# Shaping a nanobody against a bacterial enzyme

The starting design is a nanobody whose three binding loops, the CDRs, lie across two helices and a neighboring strand of a bacterial enzyme from the catechol 2,3-dioxygenase-like lactoylglutathione lyase family.

Target: MAPQVSALDHLVLTVSDPEASVAFYTRVLGMRAERFLPADGTTRTALLFGAQKINLHVAGSEFAPHARAPRPGSADLCFLSPAPLSDWRAHLGALGVAVEEGPVPRTGATGPILSIYVRDPDGNLIEIANPAP

Starting nanobody: EVQLVESGGGLVQPGGSLRLSCAASGFTSRILAMAWFRQAPGKEREFVAESIGGYRPIYGASVVGRFTMSRDDSKNTVYLQMNSLRAEDTAVYYCAAESFEYLGTKYRYWGQGTLVTVSS

A model of the two together, with the target as the first chain:
């Protein structure tokens, strides 16, 4: 039997301004942030949500090994939320974050979803989705 | 040494206004968030307002529409404009901060507080 992967444990985002990214992902998206010190002695920042995380690299100071062409703004990410999109629209409006598109139907990994789109500080496309019936 | 110093507290009549200031100094990294809390006698500390850079401030339900928080990053200073003050706003008001260095520790730094008394 051939080996298989079972889950995405984490991904890395390359960012221009880690404080701006931390503010967006924690205050706007409701993630938790922490700093940690790996064995190589460099300080790293993680954004935690559900059973997953996003590790941050600062553009120009990426930790080896890293992506061949790490660039701020190169990601499209979709996050599921149990909160209704109406609550998301009110929350984003209160913070002054523009909704670029949606609600629109999309196909998610486990079935249909309803999505809205915003941008993070580097212009990454951020989809916030509810599962659809 | 990190310091947060509040000022602007005092005695004011109901319906009046006050402006509080909190000056931050001694931080070795940028300040991620600054906030105001208050504690009335015999009550637990209550969230008043929070500012995270780049986003509009958020407010506690008891003060929304009456208080306005602003932040001047060039001076590392936040302000709380308190309008339409009521007797229940009487409290010691505390400034608090979260730095990028200690993410996940909300709020590691606190001021000593400034007393606001709303009384006729």
């Amino acid at each position: 039997m051939a080996p298989q992967v079972s889950a995405l444990d984490h991904l890395v985002l390359t960012v221009s301004d880690p404080e701006a990214s931390v503010a967006f992902y924690t205050r706007v998206l409701g993630m938790r942030a922490e700093r940690f010190l790996p064995a190589d002695g460099t300080t790293r920042t993680a954004l935690l949500f559900g059973a997953q995380k996003i590790n941050l690299h600062v553009a120009g100071s990426e930790f080896a090994p890293h992506a061949r062409a790490p660039r701020p703004g190169s990601a499209d990410l979709c996050f599921l939320s149990p909160a209704p999109l109406s609550d998301w629209r009110a929350h984003l409006g209160a913070l002054g974050v523009a909704v670029e598109e949606g609600p629109v139907p999309r196909t998610g990994a486990t079935g249909p979803i309803l999505s809205i789109y915003v941008r993070d500080p580097d212009g990454n496309l951020i989809e916030i989705a509810n599962p659809a019936p | 040494e990190v310091q947060l110093v509040e000022s602007g507290g005092g005695l004011v009549q109901p319906g009046g206004s006050l402006r509080l200031s909190c000056a931050a100094s001694g931080f070795t990294s940028r300040i991620l968030a600054m906030a105001w809390f208050r504690q009335a006698p015999g009550k637990e500390r209550e969230f008043v307002a929070e500012s995270i850079g780049g986003y509009r401030p958020i407010y506690g339900a008891s003060v929304v529409g009456r208080f306005t928080m602003s932040r001047d990053d060039s001076k590392n200073t936040v302000y709380l404009q308190m309008n339409s003050l009521r007797a229940e706003d009487t409290a010691v008001y505390y400034c608090a901060a979260e730095s990028f260095e200690y993410l996940g520790t909300k709020y590691r730094y606190w001021g000593q507080g400034t007393l606001v008394t709303v009384s006729s």

In CDR1, Arg30 pairs with target Asp17 and Glu19. In CDR2, Glu50 pairs with target Arg27, while Tyr55 rests in a hydrophobic patch formed by target Ala23, Phe24, Val28, Leu95 and Val97. From CDR3, Phe100 and Leu103 cover target Val22 and Arg35.

Every structure here, and every gain, loss or lack of effect, is computed rather than measured. Numbering runs sequentially along each chain, without an antibody scheme. Each variant makes substitutions in the baseline, the best nanobody so far, and is compared with it.

## The hydrophobic patch, the strand and their surroundings

What happens with glycine in place of Arg56 and tyrosine in place of Phe100? Arg56 hydrogen-bonds to the target backbone at Gly93 and Leu95; Phe100 touches target Pro18, Glu19, Val22 and Arg35.

Prediction: The modelled interaction gets much weaker, with no reliable placement. Glycine may loosen CDR2, but either substitution could be responsible.

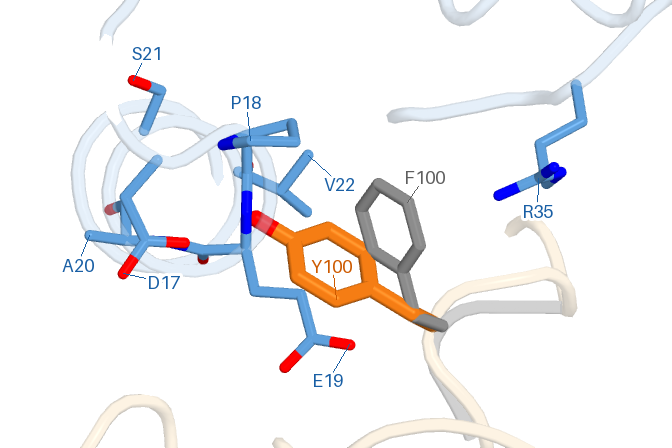
Tyrosine (orange) in place of Phe100 (gray), overlaid on the baseline pose near target Glu19, Val22 and Arg35 (blue). These views use one predicted model apiece and draw its polar contacts as dashes; the text goes by what most predictions agree on, which may be fewer bonds.

What about glutamine in place of that same Phe100, plus tryptophan in place of Ile58, which grazes target Leu95?

Prediction: This variant is predicted to bind far worse, and its position is uncertain. Lost aromatic packing or tryptophan's bulk might explain it.

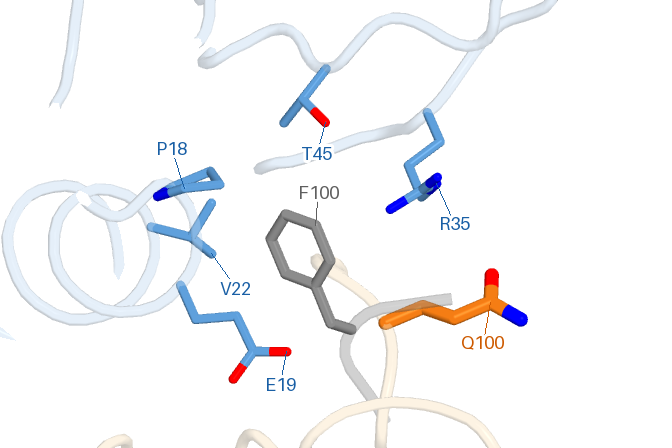
Glutamine in place of Phe100, overlaid near target Pro18, Val22 and Arg35.

How does lysine fare in place of Tyr55, which occupies the hydrophobic patch?

Prediction: Predicted binding is sharply reduced, and no convincing complex forms. A charged side chain probably suits this nonpolar surface poorly.

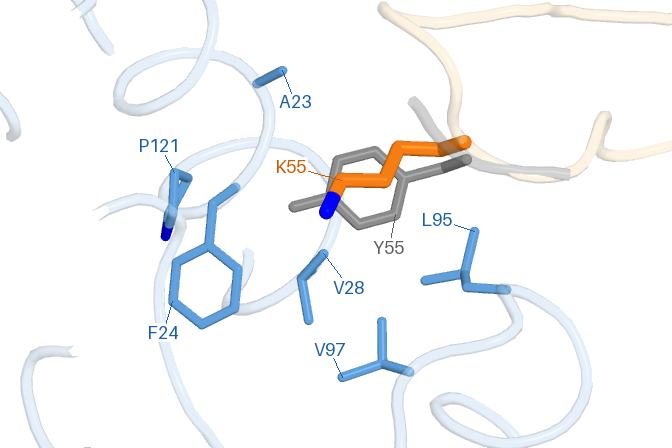
Lysine in place of Tyr55, overlaid near target Phe24, Val28 and Leu95.

What about methionine in place of Tyr55 in that patch, with tyrosine in place of Arg56, which lies against target Leu95 and Gly96?

Prediction: The pair is predicted to diminish binding greatly, leaving the pose unresolved. Methionine is hydrophobic but lacks a flat ring, which may matter, although its effect is not isolated.

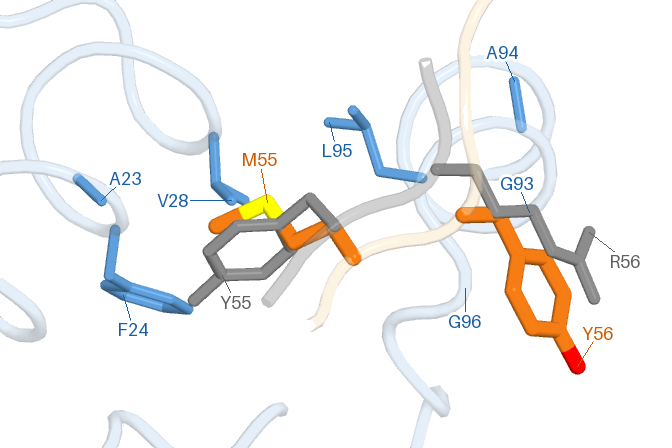
Methionine and tyrosine in place of Tyr55 and Arg56, near target Phe24 and Leu95.

What follows from glutamine in place of Glu50 and glutamate in place of Ile52? Both original residues contact target Arg27, and Ile52 also meets target Ala23.

Prediction: The modelled interaction gets far weaker, without a dependable pose. Moving the negative charge plausibly sacrifices both a salt bridge and nonpolar packing.

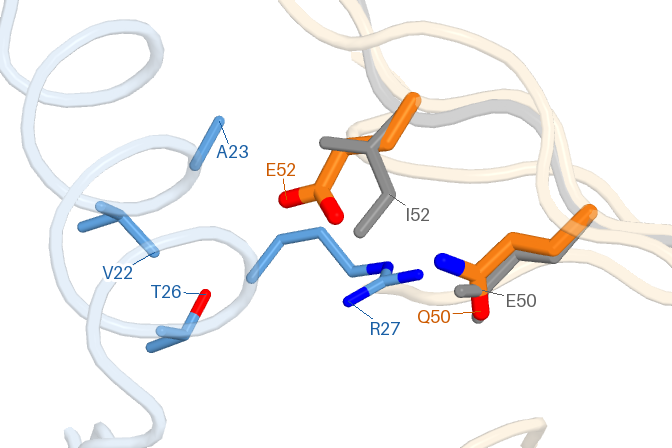
Glutamine and glutamate in place of Glu50 and Ile52, overlaid near target Ala23 and Arg27.

Neither Met34 nor Ser99 of the nanobody steadily touches the target. What happens with phenylalanine and glutamate, respectively, in their place?

Prediction: Predicted binding is greatly reduced, and placement becomes doubtful. Contacts do not explain this; altered loop support is one possibility.

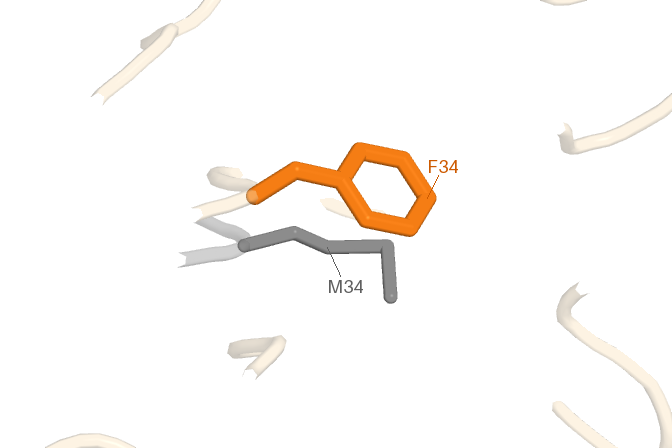
Phenylalanine in place of Met34, with no target residue close enough to show.

What about valine in place of Tyr55 at the hydrophobic patch, plus tyrosine in place of Leu103, which touches target Val22, Ala33 and Arg35?

Prediction: The variant is predicted to bind much worse and finds no clear position. Valine may underfill the patch, or tyrosine may crowd the strand.

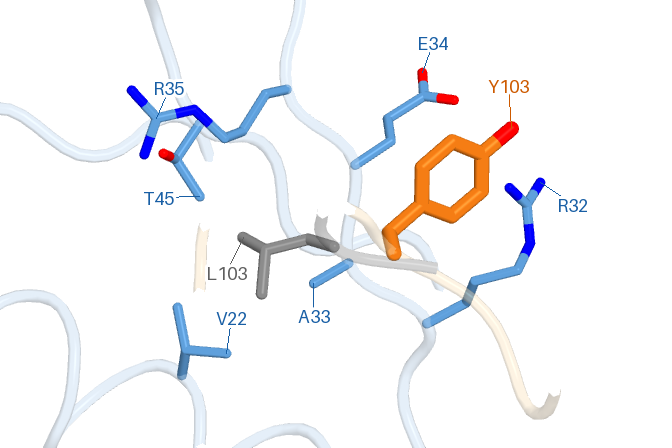
Tyrosine in place of Leu103, overlaid near target Val22, Ala33 and Arg35.

At that same strand contact, what does lysine in place of Leu103 do alone?

Prediction: It is predicted to diminish binding severely, with no trustworthy pose. Lysine likely gives up hydrophobic packing while bringing positive charge toward target Arg35.

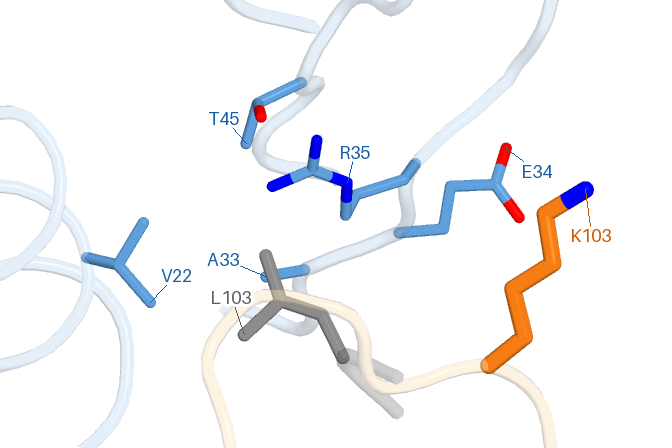
Lysine in place of Leu103, overlaid near target Val22, Glu34 and Arg35.

What if tyrosine in place of Leu103 comes with asparagine in place of both Arg30 and Arg56, and isoleucine in place of Leu32? The originals meet the target's strand, acidic pair, Leu95 region and Ala23, respectively.

Prediction: The modelled interaction gets much weaker, and its geometry is uncertain. Losing Arg30's salt bridges may contribute, but the effects cannot be separated.

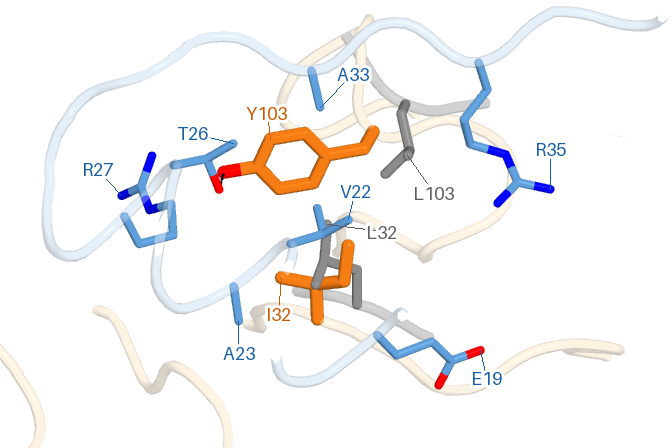
Tyrosine and isoleucine in place of Leu103 and Leu32, near target Val22, Ala23 and Arg35.

## CDR2 along the helices

What happens with tyrosine in place of Gly53, which only brushes target Ala23?

Prediction: Predicted binding is greatly improved, and this becomes the baseline. Tyr53 rests on target Ala20, probably covering surface that glycine cannot reach. Nanobody Ile58 gains contact with target Ala94, while Phe100 loses its packing against target Pro18 and Arg35.

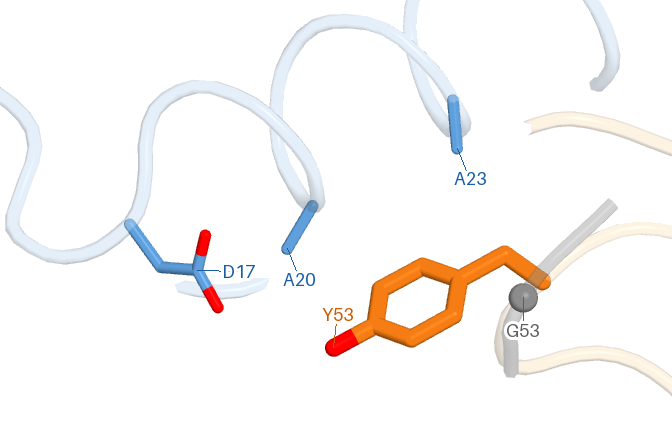
Tyrosine in place of Gly53, near target Asp17, Ala20 and Ala23.

What about threonine in place of Ile52, which leans on target Arg27, and arginine in place of Lys106, whose positive charge sits near that same residue?

Prediction: The variant is predicted to bind better, and both substitutions carry forward. Both new residues touch target Arg27, and nanobody Gly104 gains a backbone hydrogen bond with target Ala33. The added contacts may help despite the persisting like charges.

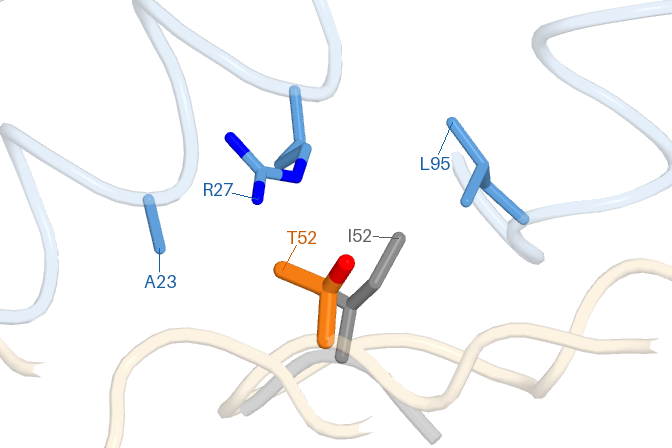
Threonine in place of Ile52, near target Ala23, Arg27 and Leu95.

How does phenylalanine fare in place of Tyr55 in the hydrophobic patch, alongside arginine in place of Pro57, which skims target Ala94?

Prediction: Predicted binding is steeply reduced, with no settled pose. The loss of tyrosine's hydroxyl or proline's rigidity could be the cause.

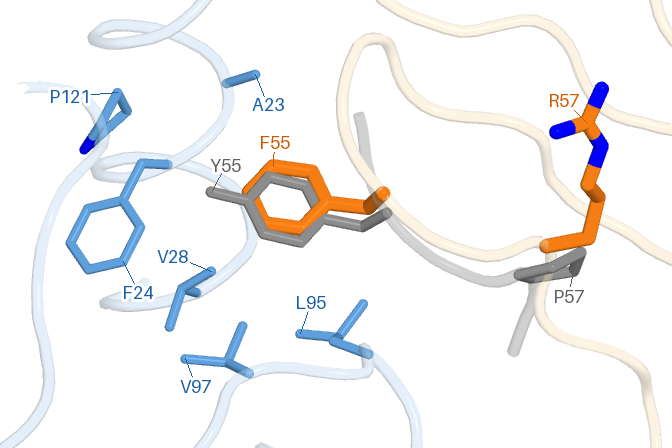
Phenylalanine and arginine in place of Tyr55 and Pro57, with target Phe24, Val28 and Leu95.

What about asparagine in place of that same Tyr55, with glycine in place of Phe100, which now lies on target Glu19 and Val22?

Prediction: Together they are predicted to diminish binding heavily, and no reliable arrangement emerges. Removing both rings presumably strips packing from separate parts of the interface.

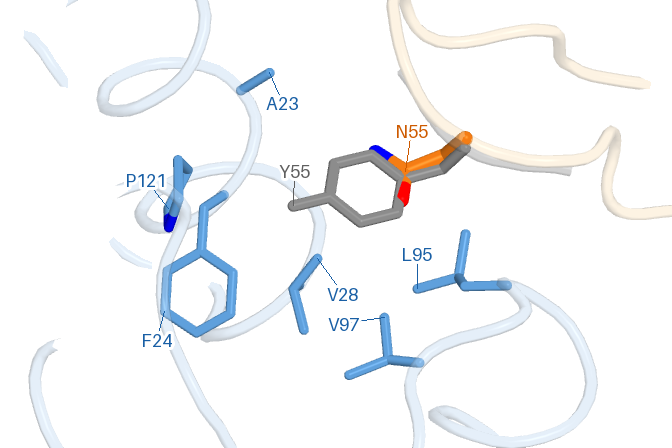
Asparagine in place of Tyr55, overlaid near target Phe24, Val28 and Leu95.

What does phenylalanine do in place of Thr52, which touches target Arg27?

Prediction: The modelled interaction gets far weaker. Phe52 reaches target Arg27, Val28 and Leu95, and Tyr53 gains target Ala23, but Ile58 loses target Ala94. Contacts alone do not explain the drop; the ring may crowd neighboring nanobody residues.

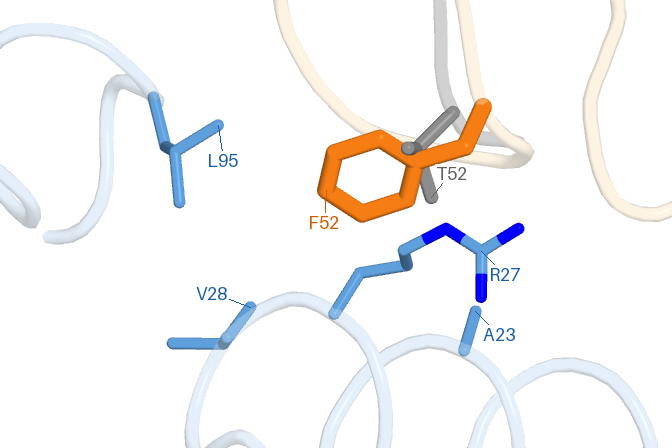
Phenylalanine in place of Thr52, near target Arg27, Val28 and Leu95.

## Around target Glu19 and Arg27

What follows from lysine in place of Arg30, now paired with target Glu19, and serine in place of Thr52, against target Arg27?

Prediction: Predicted binding is essentially unchanged, so the baseline stays. Lys30 keeps the salt bridge and Ser52 the packing, suggesting that similar side chains suffice. Leu32 and Tyr53 gain contacts with target Arg27 and Ala23, respectively, without evident benefit.

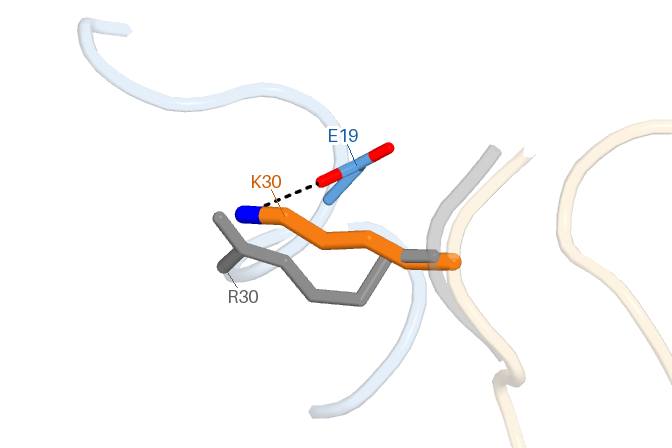
Lysine in place of Arg30, beside target Glu19.

What about serine in place of nanobody Ala33, leucine in place of Gly54, threonine in place of Ile58 and aspartate in place of Ser99? The alanine grazes target Arg27, Ile58 touches target Ala94 and Leu95, and the others lack steady contacts.

Prediction: The combination is predicted to boost binding and becomes the baseline. Ser33 hydrogen-bonds to target Arg27, which Leu32 now touches too, and Leu54 covers target Ala20. Thr58 retains only target Leu95, Arg56 loses target Gly96, and Asp99 has no steady partner. The new helix contacts may explain the gain, though no substitution is isolated.

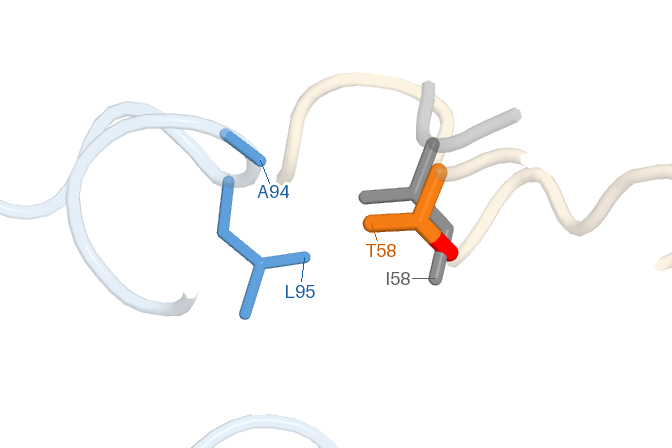
Threonine in place of Ile58, near target Ala94 and Leu95.

What happens with histidine in place of both Arg30 and Leu32, phenylalanine in place of Tyr55 and aspartate in place of Glu98? Arg30 and Glu98 form salt bridges with target Glu19 and Arg27, respectively; Leu32 touches target Ala23 and Arg27, and Tyr55 fills the hydrophobic patch.

Prediction: This variant is predicted to bind far worse. His30 and His32 hydrogen-bond to target Glu19 and Thr26, respectively, but both salt bridges vanish and Phe55 misses target Leu95. Ser33 and Gly104 lose their hydrogen bonds, and Leu103 leaves target Val22. These losses probably add up.

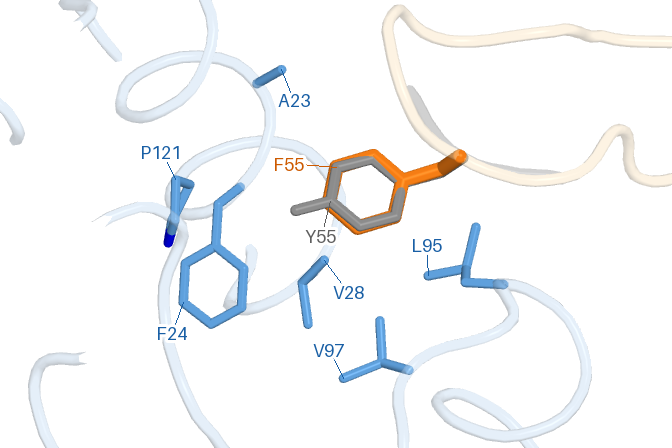
Phenylalanine in place of Tyr55, near target Phe24, Val28 and Leu95.

## The whole interface

The best design, predicted to bind far better than the start, carries Ser33, Thr52, Tyr53, Leu54, Thr58, Asp99 and Arg106.

Final nanobody: EVQLVESGGGLVQPGGSLRLSCAASGFTSRILSMAWFRQAPGKEREFVAESTYLYRPTYGASVVGRFTMSRDDSKNTVYLQMNSLRAEDTAVYYCAAEDFEYLGTRYRYWGQGTLVTVSS

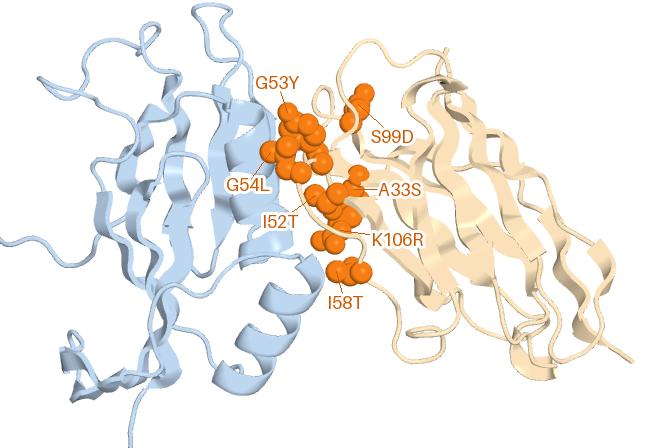
The final complex, with the target pale blue, the nanobody pale orange and substituted side chains as orange spheres.

The predictions favor a binder with Tyr55 in the hydrophobic patch, Arg56 along the target backbone, and hydrophobic Phe100 and Leu103 beside Gly104 at the strand. They favor a positive residue at position 30 facing target Glu19, with acidic Glu50 and Glu98 and polar Ser33 around target Arg27. Position 52 suits small threonine or serine. Tyr53, the clearest single gain, ends up against target Glu19, with Leu54 on target Ala20.

They disfavor lysine at binder positions 55 or 103 and a bulky ring at 52. Every variant replacing Tyr55, Arg56 or Phe100 is predicted to bind far worse, although the last two change only alongside other substitutions.